Researcher: A loop glutamate, with the nanobody's CDR2 gathered around it, stands out at this site on a UbiC transcription regulator-associated domain-containing protein from Actinomycetes.

The target sequence is: MVFIERLRYLGDLPLSLDLTYLVPDIGTEVLGHALESEDVFPLIEQVSGQPLGSASLALEAIPADPHTAATLQLPDGAALLMLERLTSLDDGRPVDLEYIRMRGDRITMRGSLTRSST

The starting nanobody is: QVQLVESGGGVVQTGDSLMLSCTVSGHIFSRSSVGWFRQTPRKQREFVAAISAAGRIAIYGNSVKGRFTVSRDNAKNMVYLRMNSLKPEDTAVYFCAVREGGLLRPLIGDKADYWGQGTQVTVSS

The two are predicted to dock like this:
């Protein structure tokens, strides 16, 4: 079990504090890379030798705990948009569980829905 | 010359919080990852936490995940370990350690270049 906390920026603005949990075989190899400058998804594909498949998502509004607030330069209890994401390889193996805690004052998530025909 | 000095250890009660500091002298600090380890008399040295050179990536040992956080202030050449919800099992000598190159994997493998002298943390039940 490899547990990684990542502070992500937009320019100089701290944007999100991401908690990433990787299966041990992939996580150990990912830590051999310069994680401050490289995205995790391409690294997972590189070290596993397999493309990513699907991800499941859950989205919550939560108050910032003191560590997250301090790290993102927000007041204690500030609103966060928290995305839980479980990502699998293309063979269906779950390999990456993430809790992405985004500052709520700077993030908009958008989607489109289409009514299905029966 | 690179010196690492830990501070902030002491005797606390179960459930208390404590913050350790590590001051790193020398020019290598801003390019180095920093790790925290702990040692009891009966066990091998255990990895606790590590933080990347710019402070944007932190990793944690399983026994402390969710209770401890690591941070750094590169302007002050300091690394911090905030320990919350302390348990008697957290009683140990805590060491900071530095690895040049900014990568985190060598610290998990106990392959730091420089080590501090350690600070004692004792958690009473």
């Amino acid at each position: 079990m490899v547990f990684i906390e990542r502070l992500r920026y937009l320019g100089d603005l701290p944007l999100s504090l991401d908690l990433t949990y990787l299966v041990p075989d992939i996580g150990t190899e990912v830590l051999g890379h310069a994680l401050e400058s490289e995205d995790v998804f391409p690294l997972i594909e590189q070290v596993s030798g397999q493309p990513l498949g699907s991800a499941s998502l859950a989205l919550e509004a939560i108050p910032a705990d003191p560590h997250t607030a301090a790290t993102l330069q927000l007041p204690d209890g500030a609103a966060l948009l928290m995305l839980e994401r479980l990502t699998s390889l293309d063979d269906g193996r779950p390999v990456d569980l993430e809790y992405i805690r985004m500052r709520g004052d700077r993030i908009t998530m958008r989607g489109s829905l289409t009514r299905s025909s029966t | 010359q690179v010196q690492l000095v830990e501070s902030g250890g002491g005797v606390v009660q179960t459930g208390d919080s404590l913050m350790l500091s590590c001051t790193v002298s020398g020019h290598i600090f801003s390019r180095s990852s920093v790790g925290w380890f702990r040692q009891t008399p009966r066990k091998q040295r255990e990895f606790v936490a590590a933080i990347s050179a710019a402070g944007r990536i932190a990793i944690y040992g399983n026994s402390v995940k969710g209770r401890f956080t690591v941070s750094r202030d590169n302007a002050k050449n300091m690394v911090y370990l905030r320990m919350n919800s302390l348990k008697p099992e957290d009683t140990a000598v805590y060491f900071c350690a530095v690895r040049e190159g900014g990568l985190l994997r060598p610290l998990i493998g106990d392959k730091a270049d420089y080590w501090g002298q350690g600070t004692q943390v004792t958690v009473s039940s």

How do they meet?

Modeller: All structures and binding outcomes here come from computation rather than measurement. Numbering runs sequentially along each chain, without an antibody scheme. That glutamate is target Glu36, contacted by binder Ser52, Ala54, Arg56 and Ile57. The backbones of binder Arg56 and Ala58 pair with a target strand at Leu7 and Glu5. In CDR3, Leu103 rests against target Ala34, and Arg105 forms a salt bridge with target Glu29.

Researcher: Does the A54H mutant show enhanced affinity over the starting design?

Modeller: No, predicted affinity is comparable, so the start remains the running best. Binder Ala54 hydrogen-bonds to target Glu36 through its backbone. Histidine keeps that bond and adds side-chain hydrogen bonding and packing with the same glutamate. The contacts don't explain why this brings no gain.

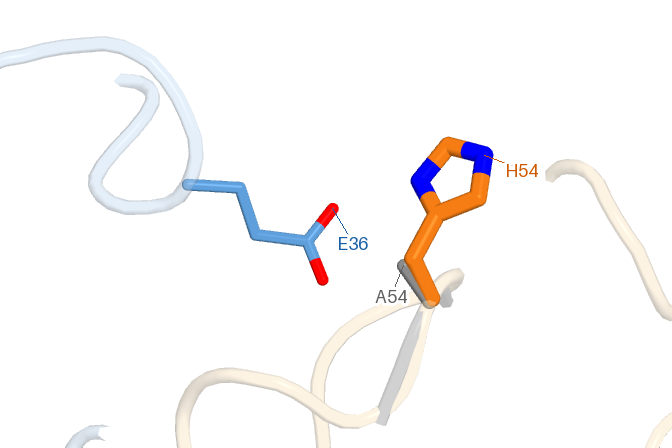
A54H beside target Glu36, with the old side chain gray, the new one orange and target residues blue. In every panel, a dashed line is a polar contact in that particular model; the text counts only contacts that most of the models share.

Researcher: What happens to affinity when R105K is introduced into the binder?

Modeller: Predicted affinity rises, and this mutant becomes the running best. Like arginine, lysine pairs with target Glu29 and lies against Leu31 and Gly32. It adds packing with target Thr28 and a backbone hydrogen bond with Leu31, while binder Leu103 gains contact with target His33. The slimmer charged group may let CDR3 settle closer to this helix.

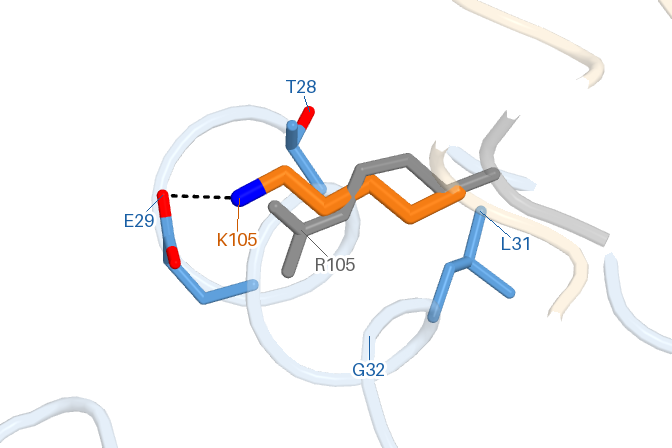
R105K with target Thr28, Glu29, Leu31 and Gly32.

Researcher: Is it true that A53H with A58D would leave binding unaffected?

Modeller: No, predicted binding drops sharply, and neither edit is kept. Binder Ala53 only grazes target Glu36, and Ala58 pairs with the backbone of target Glu5. The mutant has no reliable placement on the target. Aspartate might repel Glu5, or histidine might crowd the loop, but their effects can't be separated.

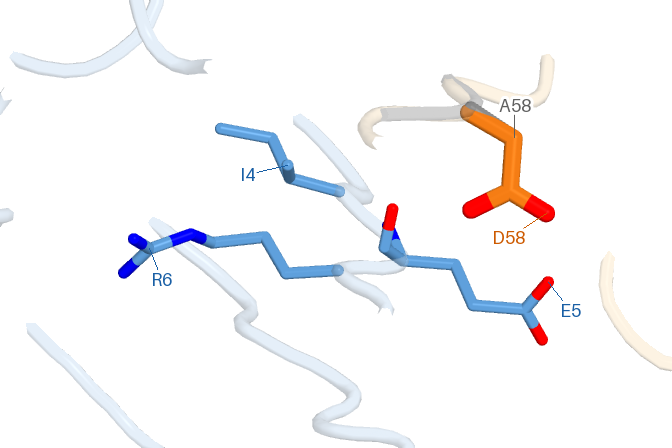
A58D overlaid on the earlier design's pose, with target Ile4, Glu5 and Arg6.

Researcher: Does L103N sacrifice binding strength?

Modeller: No, predicted strength is preserved, though without a gain the running best keeps Leu103. That leucine touches target Gly32 and His33. Asparagine gives up His33 but stays against Gly32 and hydrogen-bonds to its backbone, which looks like an even trade.

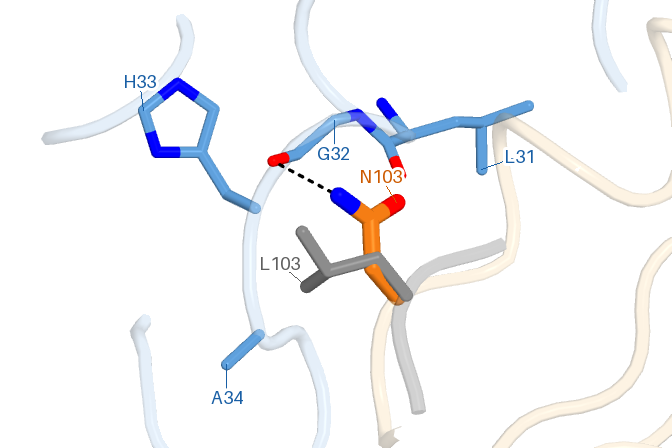
L103N with target Leu31, Gly32, His33 and Ala34.

Researcher: Would you classify K105V as affinity-enhancing, affinity-reducing or neutral?

Modeller: Strongly affinity-reducing in the prediction, so binder Lys105 stays. No dependable bound arrangement emerges. Valine is short and uncharged, so it cannot replace the salt bridge to target Glu29, and probably cannot lie along Thr28, Leu31 and Gly32 as lysine does.

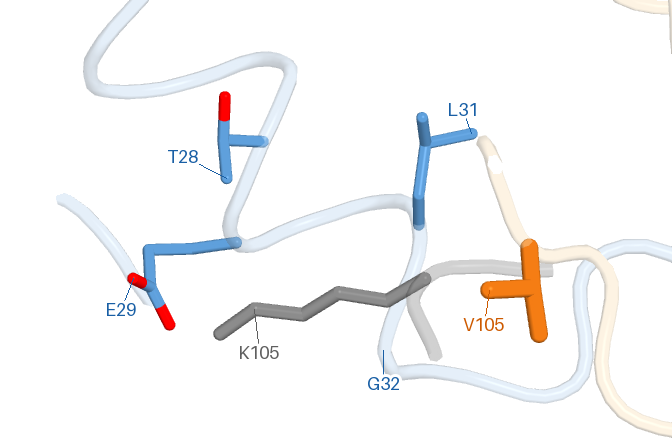
K105V overlaid on the earlier design's pose, with target Thr28, Glu29, Leu31 and Gly32.

Researcher: Does the mutant with R56S and L103D show enhanced affinity over the running best?

Modeller: No, computed affinity is diminished, and both edits are dropped. Serine keeps the backbone bond to target Leu7 but loses arginine's contacts with Tyr9 and Glu36. Binder Ser52, Ala54 and Gly55 also lose contacts with that glutamate. Aspartate makes no lasting contact where leucine meets target Gly32 and His33. Either edit could be responsible.

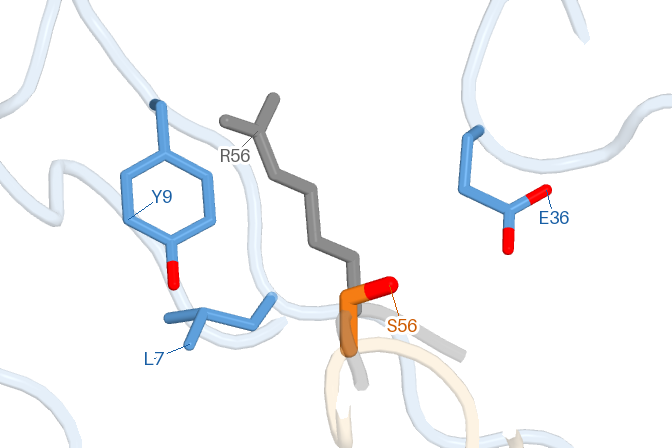
R56S with target Leu7, Tyr9 and Glu36.

Researcher: What happens to affinity when R56I and L104I are introduced together?

Modeller: Predicted affinity falls steeply, and the running best is unchanged. In that design, binder Arg56 engages target Leu7, Tyr9 and Glu36, while binder Leu104 just brushes target Leu31 and Leu35. The mutant can't be placed with confidence. Isoleucine branches close to the backbone, which might fit poorly at either position.

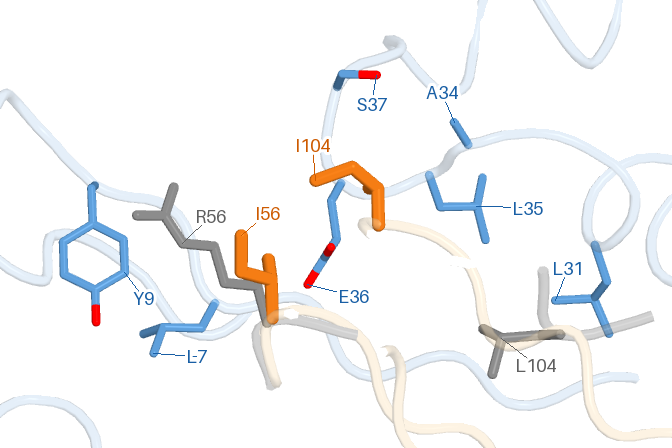
R56I and L104I overlaid on the earlier design's pose, with target Leu7, Tyr9, Leu31, Leu35 and Glu36.

Researcher: Is it true that G102D with L104F would leave binding unaffected?

Modeller: No, binding is predicted to rise, and both edits join Lys105 in the running best. Where leucine hardly reaches, binder Phe104 packs against target Leu31 and Leu35 and forms a backbone hydrogen bond with Leu31, although binder Ile108 loses its contact there. Binder Gly102 has no stable contact, and its replacement puts a negative charge near target Glu36. The ring's fit on the hydrophobic patch plausibly outweighs that repulsion, but neither edit is made alone.

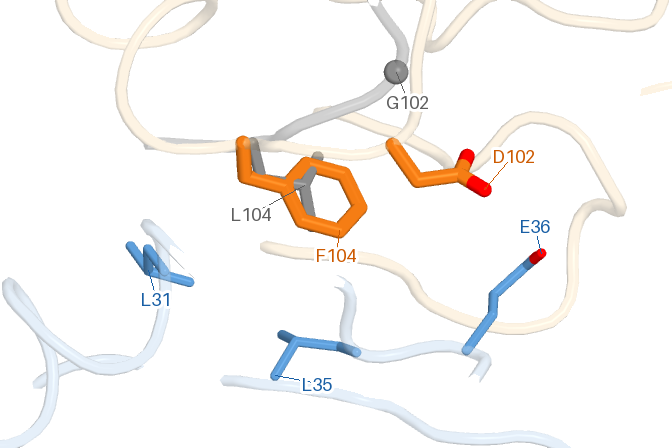
L104F and G102D with target Leu31, Leu35 and Glu36.

Researcher: Does combining I57H with K105D sacrifice binding strength?

Modeller: Yes, a great deal of predicted strength is lost, and neither edit carries forward. The mutant has no trustworthy pose. Histidine brings a polar ring to where binder Ile57 nestles against target Arg6, Leu35 and Glu36, while aspartate reverses the charge facing target Glu29. Either could disrupt the interface.

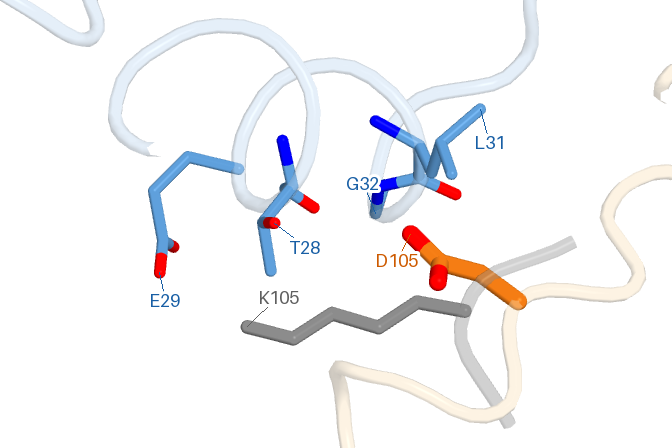
K105D overlaid on the earlier design's pose, with target Thr28, Glu29, Leu31 and Gly32.

Researcher: Is F104I affinity-enhancing, affinity-reducing or neutral?

Modeller: It is predicted to be strongly affinity-reducing, so binder Phe104 stays. Isoleucine loses the packing against target Leu31 and Leu35 and the backbone bond to Leu31. Binder Lys105 also loses its backbone bond to target Leu31, gaining a hydrogen bond to the Thr28 backbone instead. This suggests that the ring both covers the patch and helps position its neighbor.

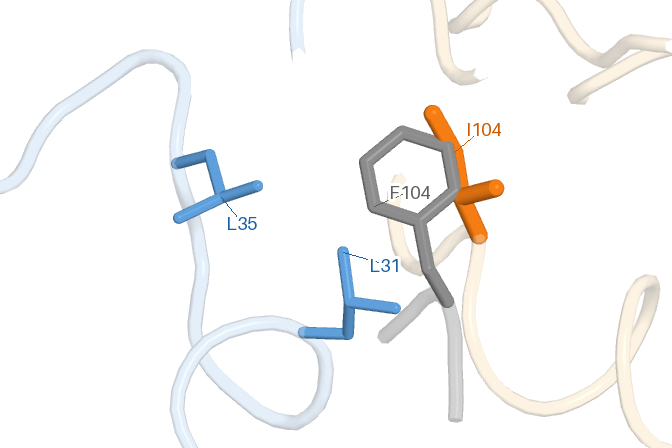
F104I with target Leu31 and Leu35.

Researcher: Does I57H alone show enhanced affinity over the running best?

Modeller: No, modelled affinity is greatly diminished, and binder Ile57 is retained. Even with the binder's Lys105 intact, there is no convincing complex. Isoleucine probably suits target Leu35 and the hydrocarbon stems of Arg6 and Glu36 better than a flat, polar ring does.

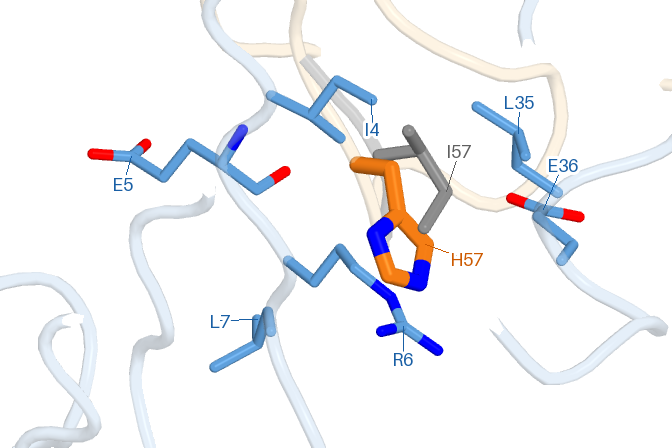
I57H overlaid on the earlier design's pose, with target residues including Arg6, Leu35 and Glu36.

Researcher: What happens to affinity when K105H is introduced?

Modeller: It is expected to fall sharply, so lysine remains. The mutant's position on the target is uncertain. Histidine is shorter and mostly uncharged at neutral pH, so it probably cannot reproduce lysine's pairing with target Glu29 while fitting against Leu31 and Gly32.

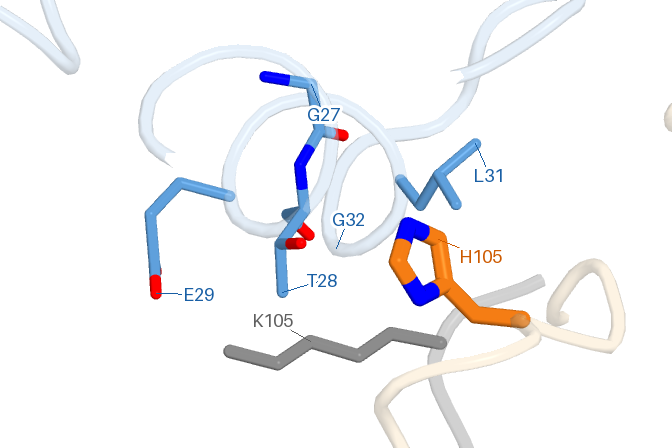
K105H overlaid on the earlier design's pose, with target Gly27, Thr28, Glu29, Leu31 and Gly32.

Researcher: Is it true that A58M would leave binding unaffected?

Modeller: No, predicted binding rises, and Met58 enters the running best. It preserves alanine's backbone hydrogen bond with target Glu5 and adds packing against that residue. A flexible, uncharged side chain can lie along a glutamate without repelling it, which may reinforce the strand pairing.

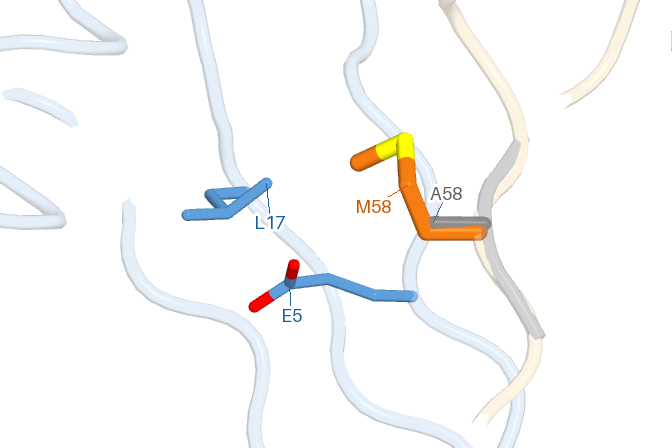
A58M with target Glu5 and Leu17.

Researcher: Does R56N together with I57N sacrifice binding strength?

Modeller: Yes, the predicted loss is large, and both edits are discarded. No reliable pose remains. Short, polar asparagines may be unable to replace binder Arg56 against target Tyr9, or binder Ile57 against target Arg6, Leu35 and Glu36. Each edit's share of the loss is unknown.

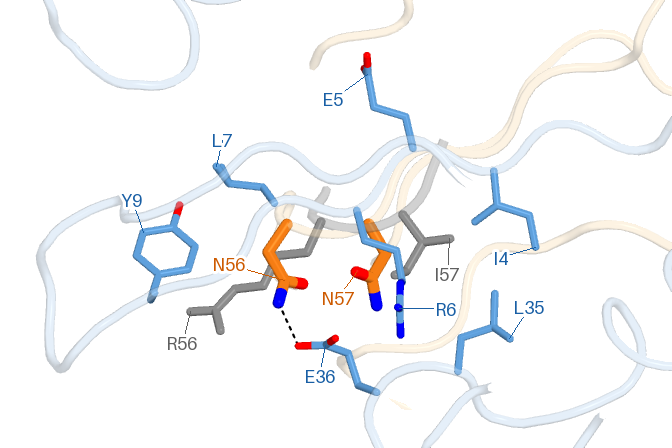
I57N and R56N overlaid on the earlier design's pose, with target Arg6, Leu7, Tyr9, Leu35 and Glu36.

Researcher: How would you classify K105E: affinity-enhancing, affinity-reducing or neutral?

Modeller: Affinity-reducing by a wide predicted margin, so the running best stands. Glutamate keeps the backbone bond to target Leu31 but loses the Glu29 salt bridge and the packing against Leu31 and Gly32. Binder Phe104 also stops packing against target Leu31. Repulsion from target Glu29 probably unsettles this stretch of CDR3.

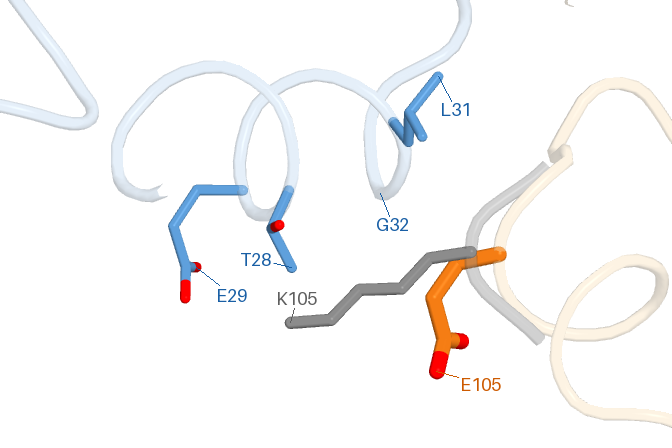
K105E with target Thr28, Glu29, Leu31 and Gly32.

Researcher: Which design is best overall?

Modeller: The one carrying A58M, G102D, L104F and R105K. It is predicted to bind far better than the start, with a confidently modelled interface.

Its sequence is: QVQLVESGGGVVQTGDSLMLSCTVSGHIFSRSSVGWFRQTPRKQREFVAAISAAGRIMIYGNSVKGRFTVSRDNAKNMVYLRMNSLKPEDTAVYFCAVREGDLFKPLIGDKADYWGQGTQVTVSS

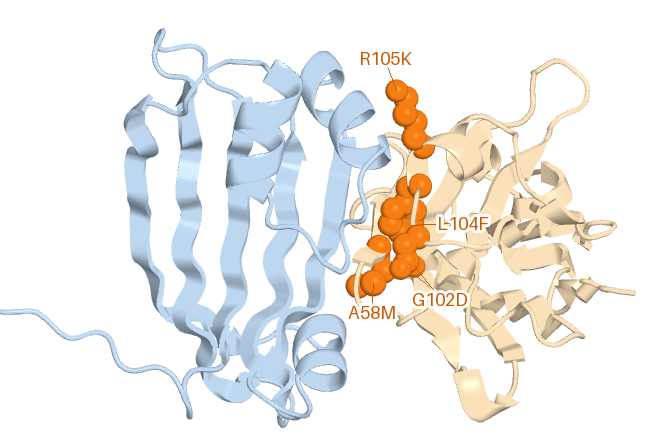
The whole final complex, with the target pale blue, the binder pale orange and side chains that differ from the start as orange spheres.

Researcher: What does this target want from a binder?

Modeller: Along the target strand, the predictions favor backbone pairing from binder Arg56, Met58 and Tyr60 to target Leu7, Glu5 and Phe3. They favor methionine over alanine at binder position 58, and a hydrophobic isoleucine at 57. Binder Arg56 against target Tyr9 seems worth keeping, though it is never changed alone. Binder Ser52 hydrogen-bonds to target Glu36, and binder Ile59, Asn62, Lys65 and Thr69 add packing, but alternatives there are untested.

In CDR3, they favor an aromatic ring at 104 over target Leu31 and Leu35, and a long, positive side chain at 105 facing target Glu29, with lysine ahead of arginine. Binder Asp102 has no demonstrated benefit of its own, and extra hydrogen bonds from positions 54 and 103 bring no clear gain. The predictions argue against histidine at 57, isoleucine at 104, and short, uncharged or acidic side chains at 105.